Side-chain chemistry at a nanobody interface with toxin RelE

This site on toxin RelE from Bacilli poses a mixed chemical problem. Its helices and adjoining strand place nonpolar side chains among acidic and basic ones, so a binder must cover greasy surface without burying charges unpaired. Every structure and effect below is computed, by comparing predicted interfaces, and none is measured.

The target sequence: MKKYNFDVYEKENGEAPFLEYLDSLDVKSRAKILRAITIVEDFGVHSPPGYIDHLDDGIYELRVKFSSNIFRCLYFHFSNNKYIITHGFTKKTQKTPSREITKSKEYRKDYLERKGDKDEK

The starting nanobody: EVQLVESGGGLVQAGGSLRLFCAASGFAVSDYGVSWLRQAPGKRREWVALIDMDGLLLYADSVKDRFTISRDNAKNTVSLQMNSLKPEDTAIYFCARTLLISLSSLTLNFQYWGQGTQVTVSS

Folding the sequences together gives this model.
Amino acid sequence: MKKYNFDVYEKENGEAPFLEYLDSLDVKSRAKILRAITIVEDFGVHSPPGYIDHLDDGIYELRVKFSSNIFRCLYFHFSNNKYIITHGFTKKTQKTPSREITKSKEYRKDYLERKGDKDEK
Amino acid sequence: EVQLVESGGGLVQAGGSLRLFCAASGFAVSDYGVSWLRQAPGKRREWVALIDMDGLLLYADSVKDRFTISRDNAKNTVSLQMNSLKPEDTAIYFCARTLLISLSSLTLNFQYWGQGTQVTVSS
Repeated sequence: MKKYNFDVYEKENGEAPFLEYLDSLDVKSRAKILRAITIVEDFGVHSPPGYIDHLDDGIYELRVKFSSNIFRCLYFHFSNNKYIITHGFTKKTQKTPSREITKSKEYRKDYLERKGDKDEK
Repeated sequence: EVQLVESGGGLVQAGGSLRLFCAASGFAVSDYGVSWLRQAPGKRREWVALIDMDGLLLYADSVKDRFTISRDNAKNTVSLQMNSLKPEDTAIYFCARTLLISLSSLTLNFQYWGQGTQVTVSS
């Protein structure tokens, strides 16, 4: 049925970089991003061209084009159909900065270290 | 400072109706999703209904067709009309500023909460 199940990364202190990003946006951009997440959940790797891309070493990008901006949500695959969104950022140019990929990998490492200790479900 | 204050709770007979209100301050109710949740004695808090920033309405199966969520942007309030009430609806009702992360998996993030209003449905 559904292809992906997205969840959101939280730091040890409870802060969620992706939610902070969403709070920084205007309501129309925020809504567009959230609706795009549902589309990708339903289609997964079969999402229309331009919606998702593999960036590097298991870091993926969900792209939302709206009002001449490109909103980008970086995520990784955790297990089964569960995918974790690490953070988002806005860039008008087409190429994702390497620093954002590095940041997503750092968040992934933190997530896996803490969930790996607790994940016996 | 983001605040949410629930009101309108009380005692009502089974089959009756009650309307709850959520007054928001520190944000516009049209800029975020707002949910109602409830917690019955000895149970975990459960989500009941959502009105999202784009007007999308969602309901838990247990209240579908009996409860109606609505928003008044001018008064900055969200309300929950509860009809055909059952003893099982007895709970403390909370409103919460909500981000609907995923519609298909119903992944909700509740950012800010009110203190709640008691609804008691007698048989």

Numbering runs sequentially along each chain and follows no antibody scheme. Each step makes one replacement in the template, meaning the best nanobody so far, and only an improvement is carried forward.

1. Y32->N replaces a CDR1 tyrosine that hydrogen-bonds to target D23 and lies against target R30. The variant's predicted binding is far weaker than the template's. No reliable pose emerges, but asparagine probably lacks the reach and surface to serve both partners.

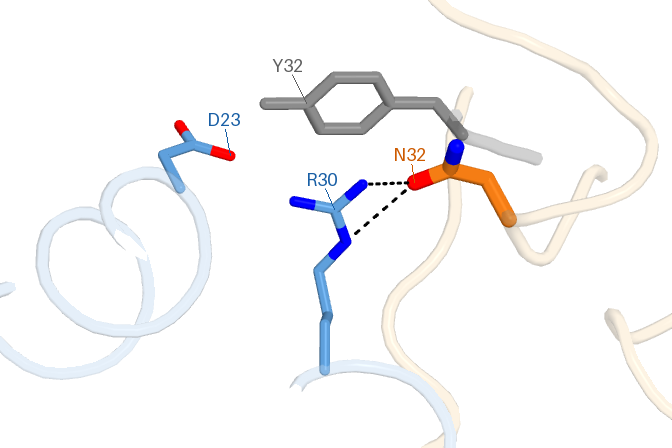
Y32->N beside target D23 and R30, with the old side chain gray, the new one orange and target residues blue. Each close-up shows one of several predicted models, with close polar atoms joined by dashes; the text goes by what most predictions agree on, which may be fewer bonds.

2. D31->Q alters a CDR1 residue whose backbone hydrogen-bonds to target R30. The replacement makes predicted binding essentially no different. That bond survives, as suits a contact needing no particular side chain, and binder Y32 now also rests against target D23.

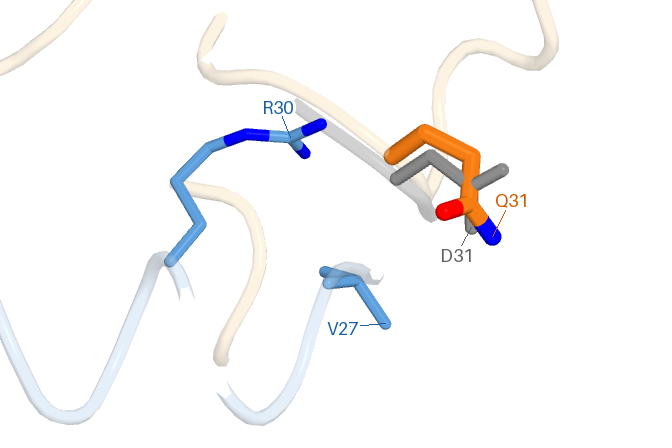
D31->Q with target V27 and R30.

3. S104->R replaces a CDR3 serine that hydrogen-bonds to target E41. Introduced into the template, it conserves the computed affinity. Arginine gives up that bond for a salt bridge with target D42, but also approaches the positive charge of target K3, so gain and cost may cancel.

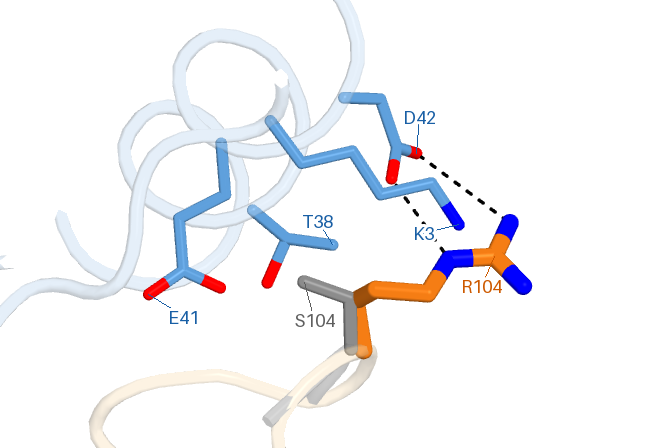
S104->R with target K3, T38, E41 and D42.

4. L56->R changes a CDR2 leucine that only grazes target R35. Applied to the template, it disfavors binding in the prediction. The variant cannot be placed with confidence, though repulsion between the new arginine and target R35 is a plausible cause.

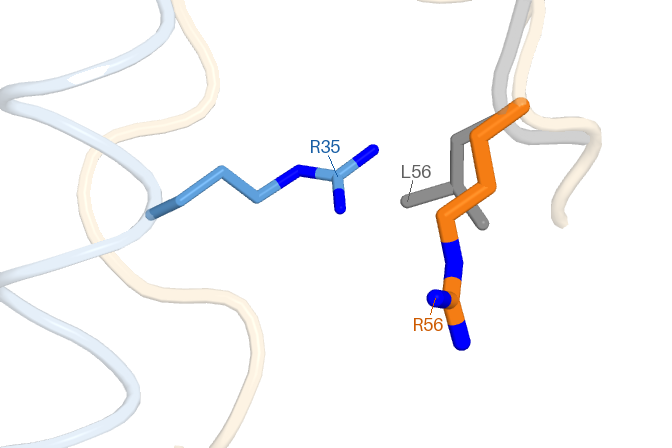
L56->R laid onto the template's pose, near target R35.

5. M53->F exchanges a CDR2 methionine lying along a target helix at V27, R30 and A31. This is predicted to yield a looser binder. Its pose is uncertain; perhaps a rigid ring adapts less readily than methionine in this particular template.

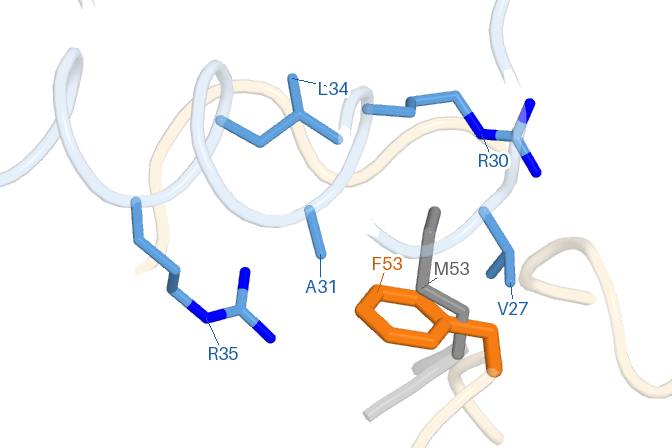
M53->F with target V27, R30, A31, L34 and R35.

6. R97->K replaces the CDR3 arginine that forms a salt bridge with target D23. Modelled binding of the lysine variant is weaker than the template's, and no dependable geometry is available. Since lysine keeps the charge, arginine's reach or its flat, hydrogen-bonding guanidinium group probably matters too.

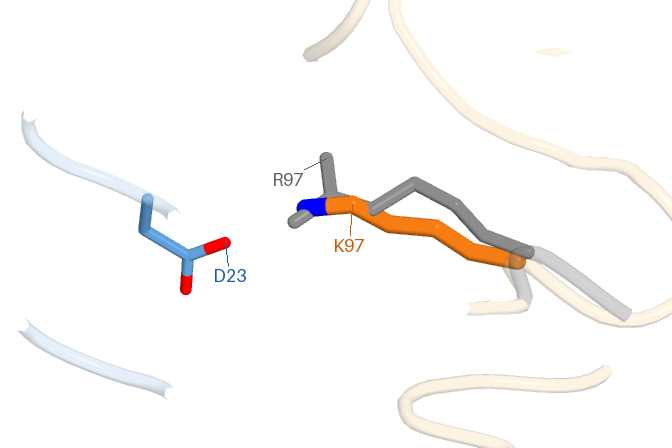
R97->K with target D23.

7. N109->R lengthens a CDR3 residue that touches target L19. It makes predicted binding far stronger, and the variant becomes the template. On the target, arginine forms salt bridges with D7 and E10, hydrogen-bonds to the backbone of V8, and lies against V8 and L19. Engaging the strand and neighboring loop apparently outweighs the lost hydrogen bond between binder S104 and target E41.

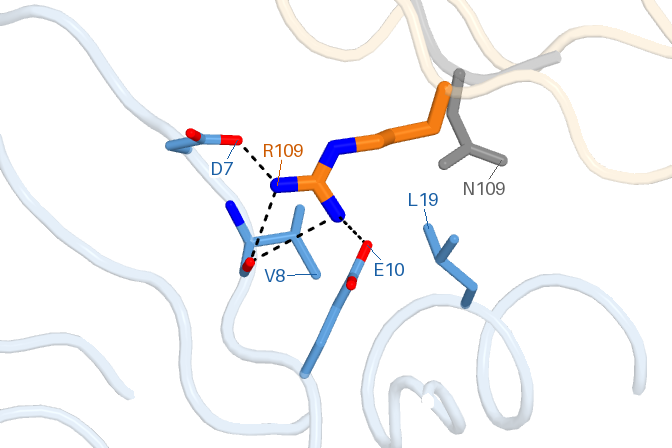
N109->R with target D7, V8, E10 and L19.

8. R97->H returns to the arginine paired with target D23. Introduced into the new template, it severely compromises the expected affinity. Histidine holds no lasting contact with the target, and binder S104 loses a backbone hydrogen bond to target K2. Shorter and mostly neutral, histidine is probably unable to sustain the salt bridge.

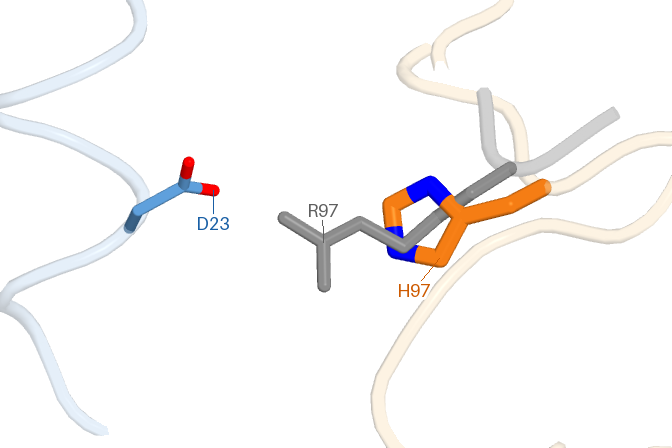
R97->H with target D23.

9. R97->F puts a nonpolar ring in place of the same partner of target D23. It strongly disfavors modelled binding. The pose is unresolved, but phenylalanine offers a carboxylate neither charge nor a hydrogen-bond donor. Together, the replacements here suggest a specific need for arginine.

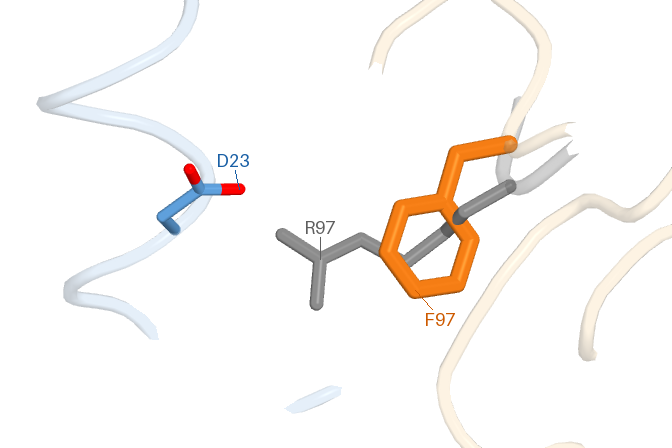
R97->F laid onto the template's pose, near target D23.

10. R109->M removes the arginine that pairs with target D7 and E10 and covers target V8 and L19. It yields a binder predicted to be about equivalent to the template. Methionine lies against target E10 and L19, while binder S104 trades its contacts with target K2 for a hydrogen bond to target E41. The benefit at position 109 therefore seems to depend more on reach and packing than on charge. The template keeps R109.

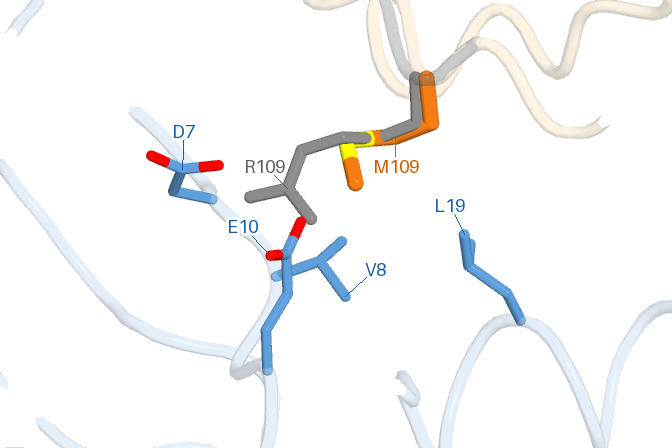
R109->M with target D7, V8, E10 and L19.

11. S104->Q replaces a serine that, in this template, hydrogen-bonds to target D42 and meets target K2 through packing and a backbone hydrogen bond. The variant's computed binding is on par with the template's. Glutamine merely brushes target E41 and D42, suggesting that the serine's contacts contribute little overall.

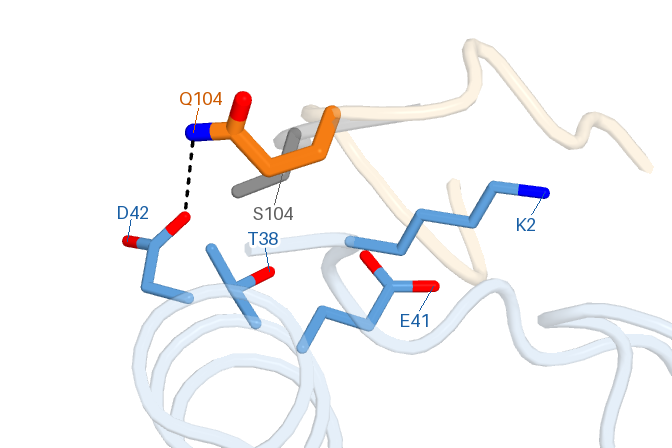
S104->Q with target K2, T38, E41 and D42.

12. L99->Y enlarges a CDR3 leucine resting on target L19. It makes predicted binding stronger and is carried forward. Tyrosine spreads across target L19, L22, R30 and L34 and hydrogen-bonds to target D23, while binder I101 gains contact with target F6. A broad ring with a polar tip likely suits this mixed surface, enough to offset losing the hydrogen bond from binder Y32 to target D23 and the salt bridge from binder D54 to target R35.

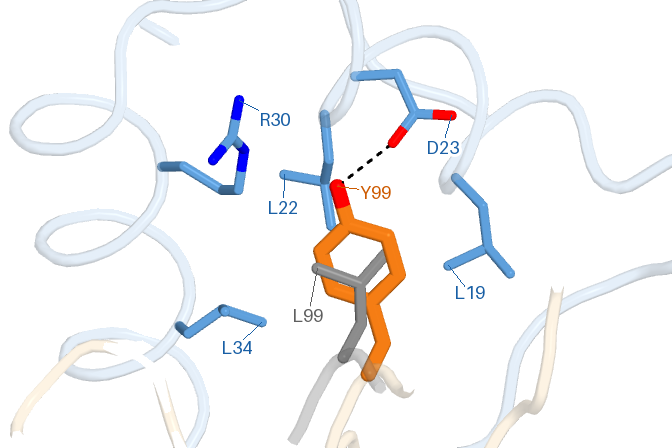
L99->Y with target L19, L22, D23, R30 and L34.

13. Q111->H changes a CDR3 glutamine that hydrogen-bonds to target D23. Introduced into the template, it lowers the predicted affinity. Histidine keeps that bond, and binder M53 loses touch with target V27. These contacts do not clearly explain the decline.

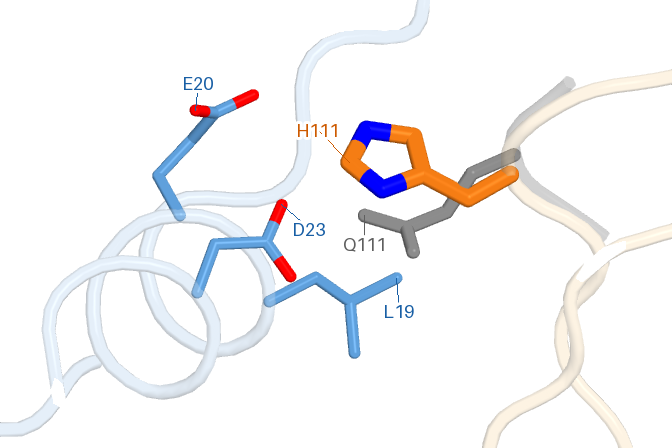
Q111->H with target L19, E20 and D23.

14. R109->Y substitutes an aromatic ring for the arginine bridging to target D7 and E10 and touching target V8 and L19. It favors binding in the model, giving a new template. Tyrosine hydrogen-bonds to target D7 and covers target V8, E10 and L19. Elsewhere, binder D54 regains its salt bridge with target R35, the backbone of binder L103 hydrogen-bonds to target E41, and binder S104 to the backbone of target Y4. The ring's fit and these distant adjustments may both contribute.

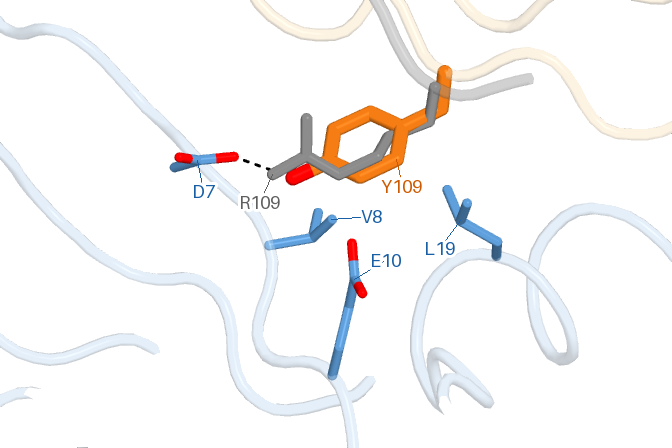
R109->Y with target D7, V8, E10 and L19.

15. M53->F is now made where the methionine touches target L34 as well as V27, R30 and A31. It yields a binder computed to be roughly equivalent to the template, which keeps M53. Phenylalanine contacts only target A31 and L34. Binder Y99 gains packing against target D23, while binder Y32, D54 and L103 lose polar contacts. The contrast with step 5 suggests that a replacement's cost depends on the surrounding interface.

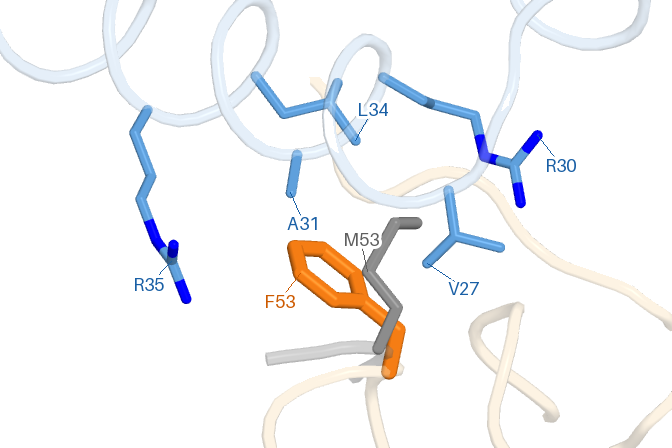
M53->F with target V27, R30, A31, L34 and R35.

16. S102->N enlarges a CDR3 serine that hydrogen-bonds to target E41. The variant's predicted binding is weaker than the template's. Asparagine bonds to both target N5 and E41, but binder L103 loses its backbone bond to target E41, and binder S104 its bonds to target Y4 and N5. The larger side chain probably gains contacts at its neighbors' expense.

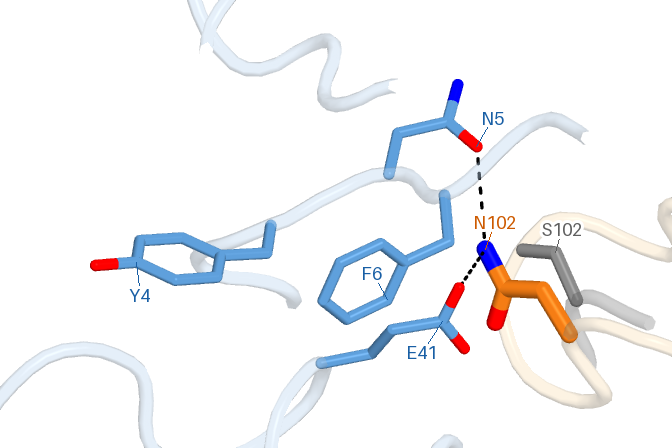
S102->N with target Y4, N5, F6 and E41.

17. Y109->H replaces the tyrosine that bonds to target D7 and covers target V8, E10 and L19. It makes expected binding about the same, so Y109 stays. Histidine preserves those contacts and adds a hydrogen bond to target E10, while binder T107 meets target D7. Either polar ring seems to fit.

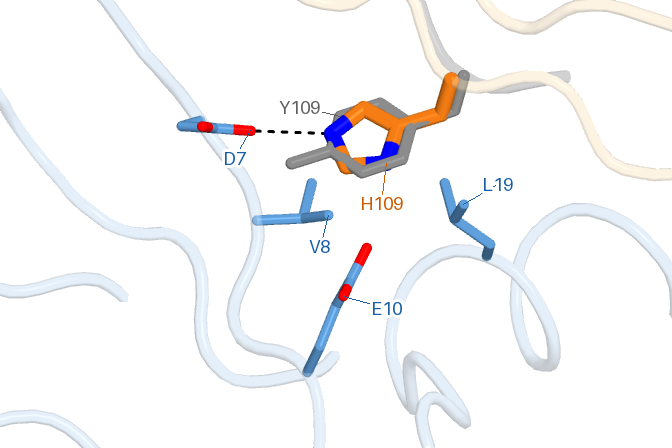
Y109->H with target D7, V8, E10 and L19.

The best design is the template from step 14, which differs from the start by L99->Y + N109->Y. Its interface is modelled with confidence, and its predicted binding is far stronger than that of the starting nanobody.

Its sequence: EVQLVESGGGLVQAGGSLRLFCAASGFAVSDYGVSWLRQAPGKRREWVALIDMDGLLLYADSVKDRFTISRDNAKNTVSLQMNSLKPEDTAIYFCARTYLISLSSLTLYFQYWGQGTQVTVSS

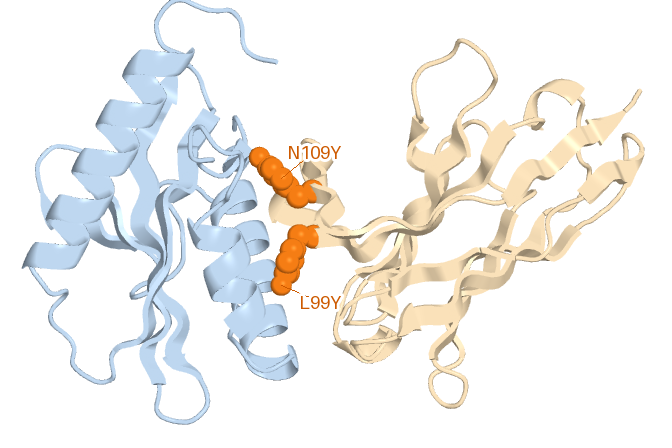
The whole final complex, with the target pale blue, the binder pale orange and side chains that differ from the start as orange spheres.

For this target, the predictions favor a CDR3 that combines broad packing with polar tips. Binder position 99 does better with tyrosine than leucine, covering the helical surface around target L19, L22 and L34. Position 109 benefits from a side chain large enough to span target E10 and L19, preferably tyrosine or histidine, which also hydrogen-bond to target D7. Around target D23 and R30, the predictions favor keeping binder R97, Y32 and Q111, and beside target E41, the small binder S102.

Binder positions 31 and 104 tolerate the replacements tried, while phenylalanine at 53 at best matches methionine. The predictions argue against replacing R97, even with lysine, shrinking Y32 to asparagine, placing arginine at 56 near target R35, and adding a hydrogen bond at the cost of those the neighboring loop residues already make.